# Interface mutations in a minibinder against a Methanobrevibacter MarR family regulator

Target, a MarR family transcriptional regulator or one domain of it: MVKMGVGEEKDIFDEMSLILLMYNISQNGIKFARLKSKELTNIRECYYLLKIYYSERELSQEDICDIFCQSKGTVAKTLRKLEDKGYIERIINKDNRRKYILKLTKKGDELIPVLKREADHWHNAVGLAEVSEETMDVIRTVARKSYNLVNE

Starting minibinder, 79 residues: GREEQARRFAESVKEYLTEFLAEAEELGDVDRNELTYAFIVTAEGLGILKKVLPAEDYERYRAEILDLLGRIAAIHFAQ

Backbone model:
Amino acid sequence: MVKMGVGEEKDIFDEMSLILLMYNISQNGIKFARLKSKELTNIRECYYLLKIYYSERELSQEDICDIFCQSKGTVAKTLRKLEDKGYIERIINKDNRRKYILKLTKKGDELIPVLKREADHWHNAVGLAEVSEETMDVIRTVARKSYNLVNE
Amino acid sequence: GREEQARRFAESVKEYLTEFLAEAEELGDVDRNELTYAFIVTAEGLGILKKVLPAEDYERYRAEILDLLGRIAAIHFAQ
């Protein structure tokens, strides 16, 4: 039981908006992962690897740009670094030779369990795994509305 | 207490911006959406720090944090 009762002195988290709370959770999670593993130093690289691994379809560089809302330059440079590190390869699309399909190498595949383990460890340690589905649905609703507002 | 939490939070924001700046320098590029997020976090964070920290400490952190953010923004607008 981690609840601190009424009568405790307010702390800085009581003053934070949801956005700033999410920043803290995210940044502390990154720091936590770095203390446990140093295979990747860039969170963007981790997100790309996980997305390529979990995607039900083959992904191109353009798909990564769209999924993460990032510029072509940023995505291209990040994918180049992952390729140089040996985690991904680009395979020429036989139906369109000007497009590449992104695939994890064996080295990239072997990193995925490490990333998943660290993410699961973090989620359990801070109670994220216990967030109710009702709470998640509220957050999903807000995310959908924000997306629709800027894309309609 | 609150003041110690605020100092650790301020250091976290500095670390985040320092890493962002290092990546931006390496890539020679800044993603506009990421810069906007950094600006929002910085603005809200400084508001909390101002309420909690002694004025001298707040002004020091403010100067350091805004310097980092400004250097990142300079890379973006130099493009």
């Amino acid at each position: 039981m981690v609840k601190m009762g009424v009568g405790e002195e307010k702390d800085i988290f009581d003053e934070m908006s949801l956005i700033l709370l999410m920043y803290n959770i995210s940044q502390n999670g990154i720091k936590f992962a770095r203390l446990k593993s140093k295979e990747l130093t860039n969170i963007r690289e981790c997100y790309y690897l996980l997305k390529i691994y979990y995607s039900e379809r083959e992904l191109s560089q353009e798909d990564i740009c769209d999924i993460f809302c990032q510029s072509k330059g940023t995505v291209a440079k990040t994918l180049r670094k992952l390729e140089d590190k040996g985690y991904i390869e680009r395979i020429i699309n036989k139906d369109n030779r000007r497009k590449y399909i992104l695939k994890l190498t064996k080295k990239g595949d072997e990193l995925i369990p490490v990333l998943k383990r660290e993410a699961d460890h973090w989620h359990n340690a801070v109670g994220l795994a216990e967030v109710s589905e009702e709470t998640m649905d509220v957050i999903r609703t807000v995310a959908r509305k924000s997306y629709n507002l800027v894309n309609e | 207490g609150r003041e110690e939490q605020a100092r650790r939070f301020a250091e976290s924001v500095k670390e985040y911006l320092t890493e962002f700046l290092a990546e931006a320098e390496e890539l020679g590029d800044v993603d506009r959406n990421e810069l906007t997020y950094a600006f929002i976090v910085t603005a809200e964070g400084l508001g909390i720090l101002k309420k909690v920290l002694p004025a001298e400490d707040y002004e020091r952190y403010r100067a350091e944090i805004l310097d980092l953010l400004g250097r990142i923004a300079a890379i973006h607008f130099a493009q």

The site on the target runs from a largely nonpolar patch (Ile12, Met16, Ile19, Leu20 and Tyr23) past the basic Arg34 and Arg44 to a polar stretch between Cys69 and Lys81. The binder meets it with helix 1, helix 2 and their connecting loop. All structures and binding effects described here are computed, and none is measured. Each variant is built from, and compared with, the best design so far, called the template.

## The connecting loop and its flanking helices

Leu27Tyr with Val41Phe is predicted to impair binding. In the template, binder Leu27 rests against target Lys77, and binder Val41 against target Tyr23. Aromatic rings may be harder to accommodate, but the variant cannot be placed reliably on the target, so the cause stays open.

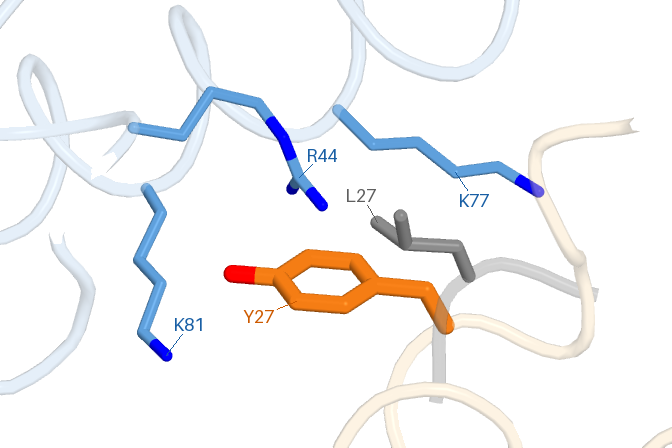
Leu27Tyr beside target Arg44, Lys77 and Lys81, with the old side chain gray, the new one orange and target residues blue. Throughout, dashed lines are the polar contacts of just the one model drawn; the text counts only contacts that most of the models share.

Asp29Ile with Gly45Ser is predicted to improve binding, and this variant becomes the template. Loop residue 29 trades hydrogen bonds to target Thr74 for packing against Gly73, Thr74 and Lys77, whose nonpolar portions may suit isoleucine. Binder residue 45 only grazes target Leu20 before and after. The contacts point toward Ile29, although the mutations are not separated.

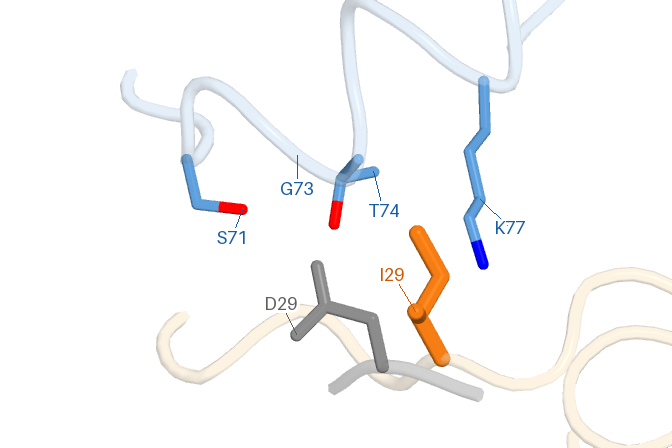
Asp29Ile with target Ser71, Gly73, Thr74 and Lys77.

Combining Gln5Asn and Asp31Gln is predicted to impair binding severely. In helix 1, the shorter Asn5 loses the hydrogen bonds to target Asp11 and the Ile12 backbone, along with close packing that extends to Phe13. Binder Gln31 still bonds to the target Ser71 backbone and adds a bond to Thr74, but is uncharged. Lost reach or lost charge could be responsible.

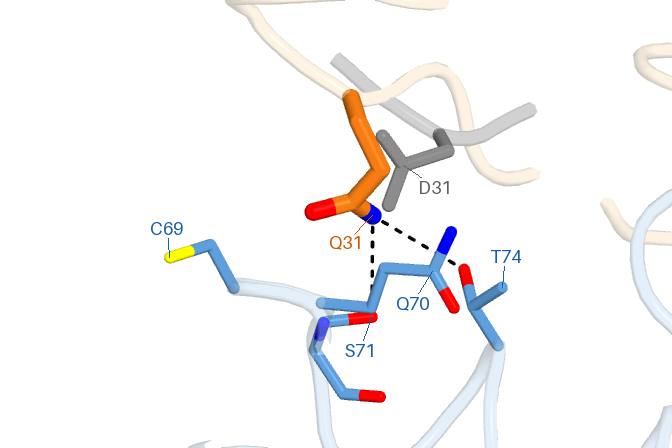
Asp31Gln with target Cys69, Gln70, Ser71 and Thr74.

Asp31Val with Glu34Ser also greatly impairs predicted binding. In the template, Asp31 hydrogen-bonds to the target Ser71 backbone, while Glu34 forms a salt bridge with target Arg44 and a hydrogen bond to Gln70. The variant has no dependable pose, but nonpolar valine and short serine seem poor substitutes for these carboxylates.

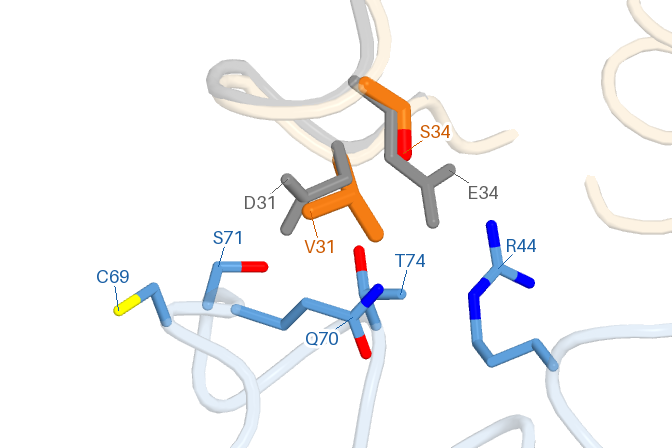
Asp31Val and Glu34Ser laid onto the template's pose, near target Arg44, Gln70 and Ser71.

Together, Gln5Met and Asp31Ser are predicted to impair binding sharply. Binder Met5 preserves the packing on target Asp11, Ile12 and Phe13 without glutamine's hydrogen bonds. Binder Ser31 makes no lasting contact, and Glu34 loses its bond to target Gln70. Polar losses at either end of the interface may account for the drop.

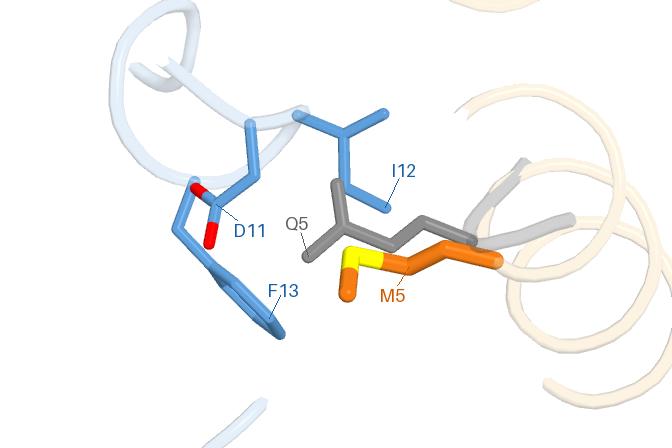
Gln5Met with target Asp11, Ile12 and Phe13.

## The central helical face and the acidic side chains

Ser12Asn with Asp67Glu leaves predicted binding about the same, and the template stays. Binder Ser12 only brushes target Tyr23, and Asn12 is similarly loose against Tyr23, Asn28 and Lys31. Binder residue 67, in helix 3, has no stable target contact in either form.

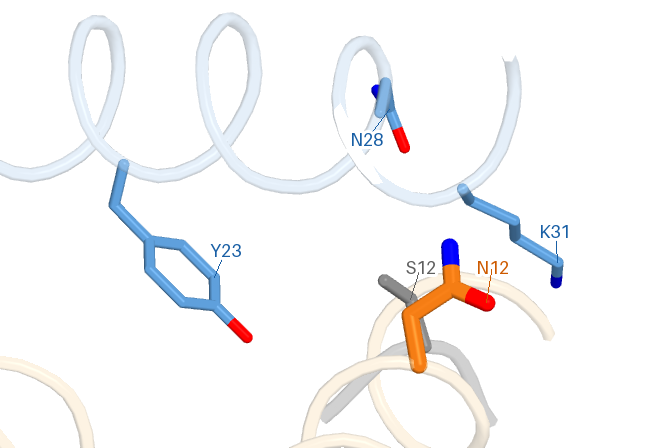
Ser12Asn with target Tyr23, Asn28 and Lys31.

Glu26Lys with Val41Arg is predicted to impair binding strongly. Binder residue 26 gives up a salt bridge with target Lys81 and puts a positive charge beside it. Binder Arg41 still lies against target Tyr23, but brings charge to a largely nonpolar patch, and binder Phe9 loses contact with target Leu20 and Asn24. Both mutations plausibly contribute.

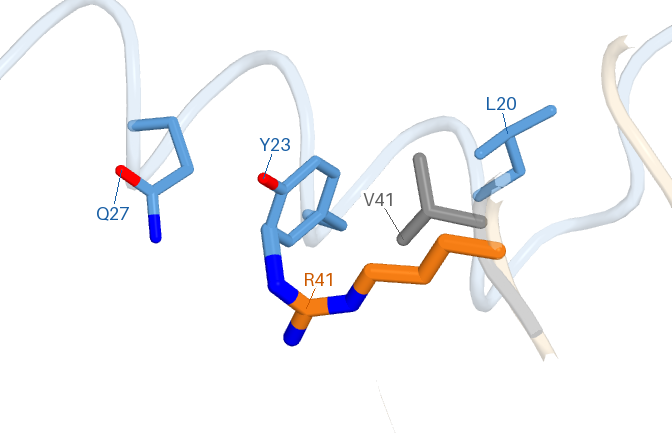
Val41Arg with target Leu20, Tyr23 and Gln27.

Pairing Glu23Arg with Val41Ile impairs predicted binding. Binder Glu23 hydrogen-bonds to target Asn42 and pairs with Arg44, whereas arginine sets like charges side by side. Binder Ile41 keeps contact with target Tyr23 and also reaches Leu20, so repulsion appears the likelier cause.

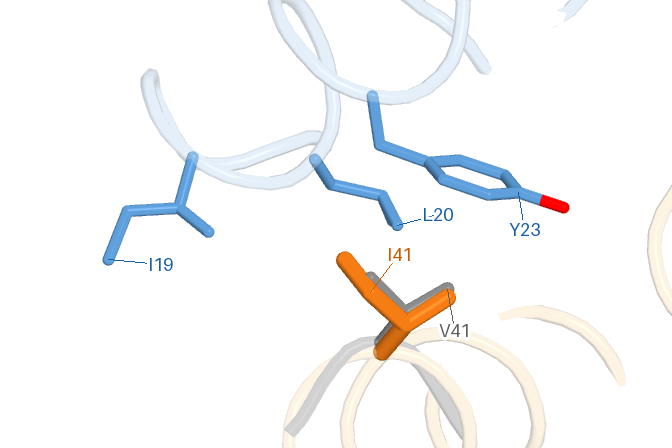
Val41Ile with target Ile19, Leu20 and Tyr23.

Val30Thr with Glu34Gln is likewise predicted to impair binding. Loop residue 30 goes from skimming target Thr74 to packing against Ser71. Binder Gln34 resembles glutamate in shape but cannot form the salt bridge with target Arg44. That suggests a role for charge, though binder contacts with target Asn42, Thr74 and Lys77 also lapse.

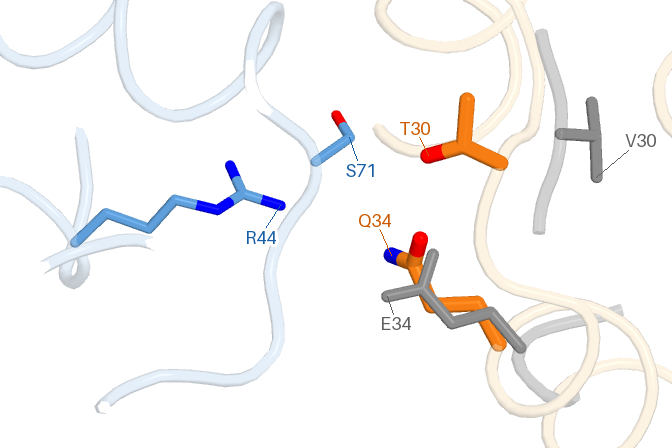
Glu34Gln and Val30Thr near target Arg44 and Ser71, with the old binder laid onto the new pose.

Asp31His with Glu34Tyr is predicted to impair binding heavily. Rings replace the acidic groups that engage target Ser71, Gln70 and Arg44 in the template. Added bulk and lost charge are both possible causes, but the pose is too uncertain to show new contacts.

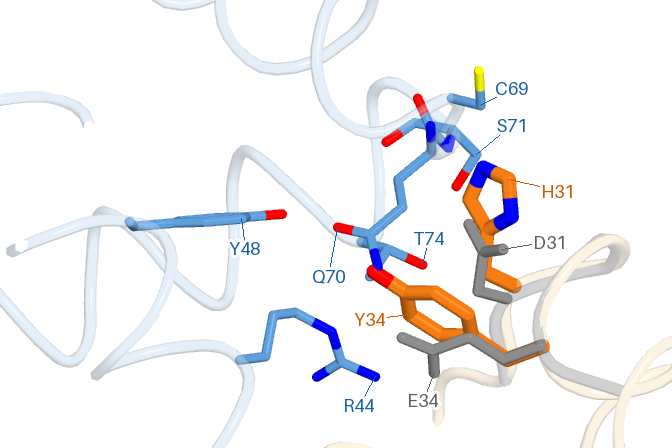
Asp31His and Glu34Tyr laid onto the template's pose, near target Arg44, Tyr48, Gln70 and Ser71.

On its own, Ser12Trp is predicted to impair binding. Where serine only brushes target Tyr23, tryptophan packs against Asn24 and Gln27 and hydrogen-bonds to Asn28. Meanwhile, binder Phe9 loses target Asn24, and binder Ile29 loses target Thr74. The large ring may disturb the surrounding fit, but the contacts do not clearly explain the result.

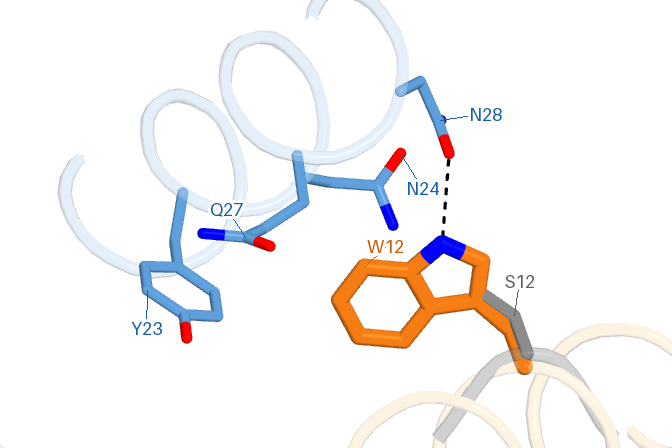
Ser12Trp with target Tyr23, Asn24, Gln27 and Asn28.

The single mutation Asp31Glu is predicted to improve binding and is carried forward. Binder Glu31 retains the bond to the target Ser71 backbone and adds hydrogen bonds to the Ser71 and Thr74 side chains. The extra methylene probably positions the carboxylate better, outweighing the loss of binder Ile29's packing on target Thr74 and binder Asn33's bond to target Cys69.

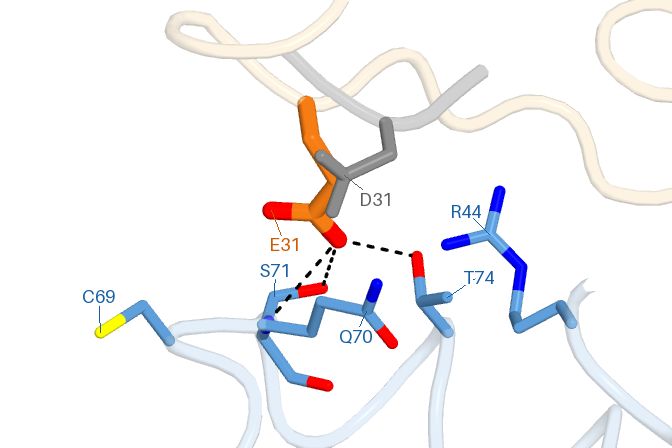
Asp31Glu with target Arg44, Cys69, Gln70, Ser71 and Thr74.

## The interface edges and the nonpolar patch

Arg2His with Ile29Tyr is predicted to impair binding. Binder His2 gains a hydrogen bond to the target Lys10 backbone but lacks arginine's salt bridge with target Glu15. Binder Tyr29 leaves target Gly73 and Lys77 for Ser71. Either change could carry the cost.

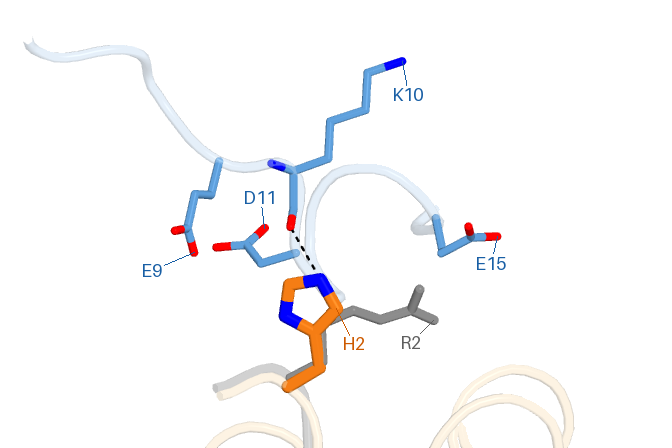
Arg2His with target Glu9, Lys10, Asp11 and Glu15.

Glu23Asp plus Glu34Leu also impairs predicted binding. Binder Asp23 keeps the salt bridge with target Arg44 but no longer bonds to Asn42, while binder Leu34 loses its link to Arg44 and finds no steady partner. This target arginine seems best served by glutamates at both positions.

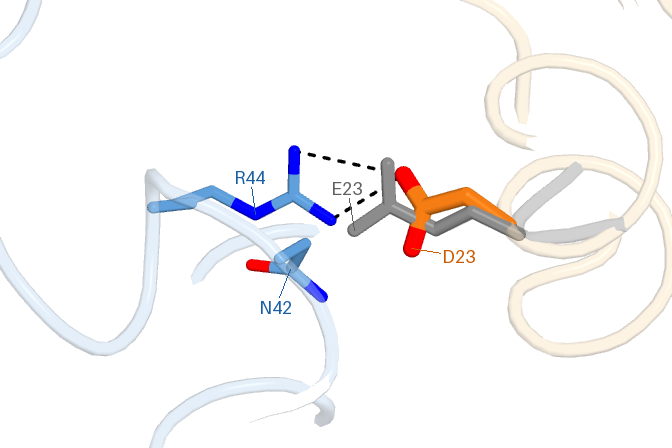
Glu23Asp with target Asn42 and Arg44.

Ser45Leu alone is predicted to impair binding severely. Serine in helix 2 lightly touches target Leu20, and leucine makes no persistent target contact. Other binder residues even gain packing on target Leu20 and Tyr23, so the contacts do not explain the drop. One possibility is that the binder's own fold has room only for a small residue here.

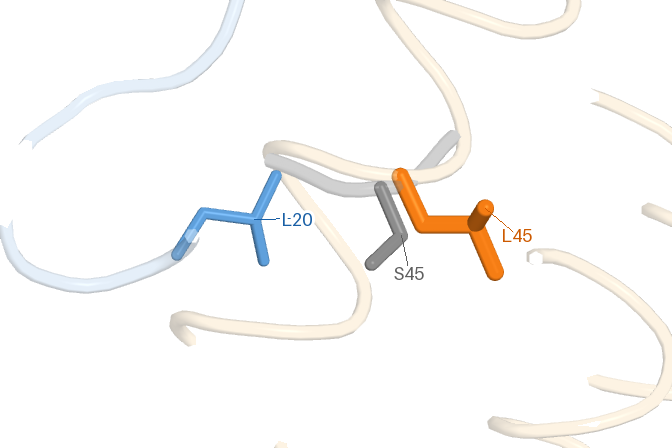
Ser45Leu with target Leu20.

Tyr16Arg with the reversion Ile29Asp is predicted to impair binding. Binder Arg16 hydrogen-bonds to target Asn24 and Asn28 and stays against Gln27, but lacks the ring's contact with Tyr23. Binder Asp29 gives up the packing on target Gly73 and Lys77. The new polar bonds apparently do not make up for the lost packing.

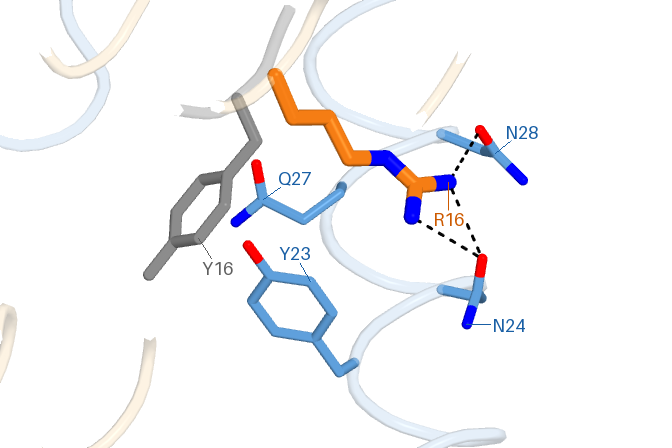
Tyr16Arg with target Tyr23, Asn24, Gln27 and Asn28.

Phe9Leu with Phe77Ala is predicted to improve binding, and both enter the template. Binder Leu9 keeps contact with target Ile12 and Met16 while releasing Leu20 and Asn24, and binder Ser12 and Val13 gain hydrogen bonds to target Tyr23. The smaller residue may let helix 1 settle better. Binder residue 77, in helix 3, has no steady target contact before or after, but could contribute indirectly.

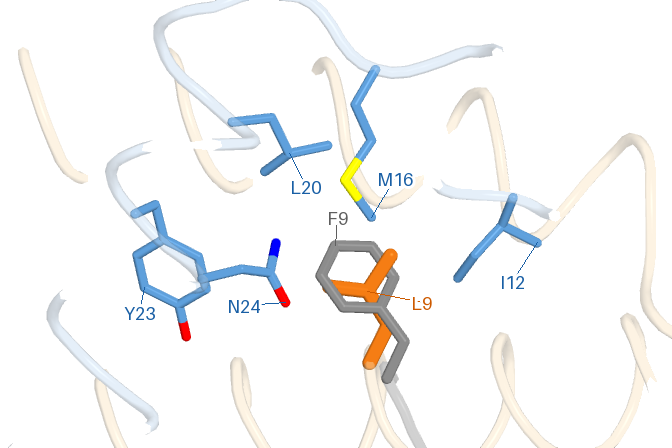
Phe9Leu with target Ile12, Met16, Leu20, Tyr23 and Asn24.

With Leu27Phe, predicted binding is essentially unchanged, and leucine is retained. Binder Phe27 maintains the packing and backbone hydrogen bond with target Lys77 and extends to Thr74 and Lys81. Binder Glu15 also pairs with target Arg34, yet these additions bring no evident benefit.

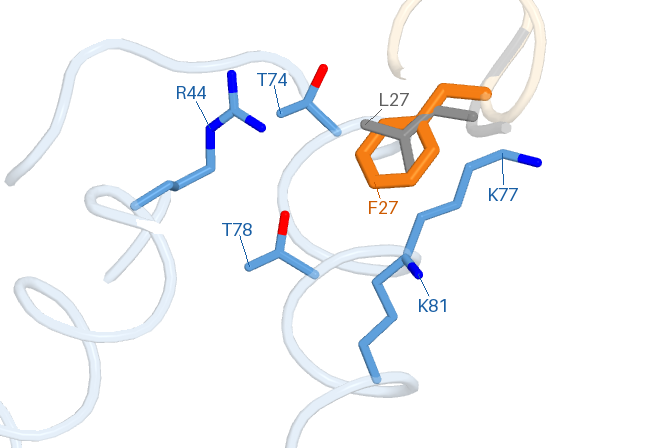
Leu27Phe with target Arg44, Thr74, Lys77, Thr78 and Lys81.

## The whole interface

The best design carries Phe9Leu, Asp29Ile, Asp31Glu, Gly45Ser and Phe77Ala. It is predicted to bind far better than the starting design, and its interface is modelled with confidence.

Final sequence: GREEQARRLAESVKEYLTEFLAEAEELGIVERNELTYAFIVTAESLGILKKVLPAEDYERYRAEILDLLGRIAAIHAAQ

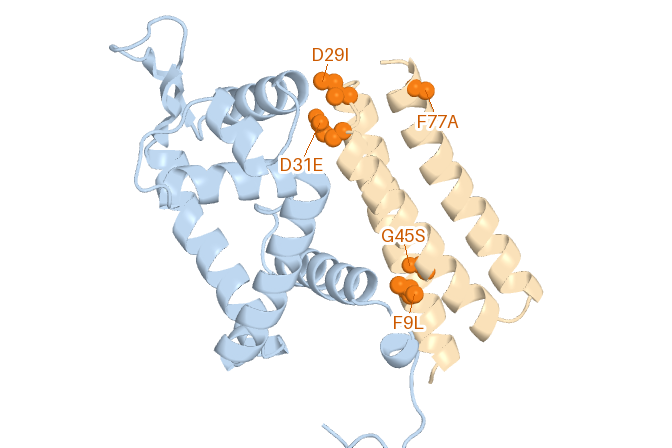
The final complex, with the target pale blue, the binder pale orange and side chains that differ from the start as orange spheres.

The predictions favor an acidic binder surface opposite the target's basic residues, with Glu19 facing target Arg34, Glu23 and Glu34 facing Arg44, and Glu26 facing Lys81. In the binder loop, they favor Glu31 for hydrogen bonds to target Ser71 and Thr74, the only gain traced to a single mutation, and the aliphatic Ile29 against target Gly73 and Lys77.

At the other end, binder Arg2 pairs with target Glu15, and binder Gln5 offers an amide long enough to bond to target Asp11 and the Ile12 backbone. Aliphatic side chains at binder positions 9, 13, 40, 41 and 48 cover the nonpolar patch, while the ring of binder Tyr16 meets target Tyr23. Many of these preferences rest on paired mutations or on modelled contacts alone.

The predictions disfavor positive charge near target Arg44 or Lys81, removal of the carboxylates at binder positions 31 and 34, and bulky residues at binder positions 12 and 45, even when they bring additional contacts.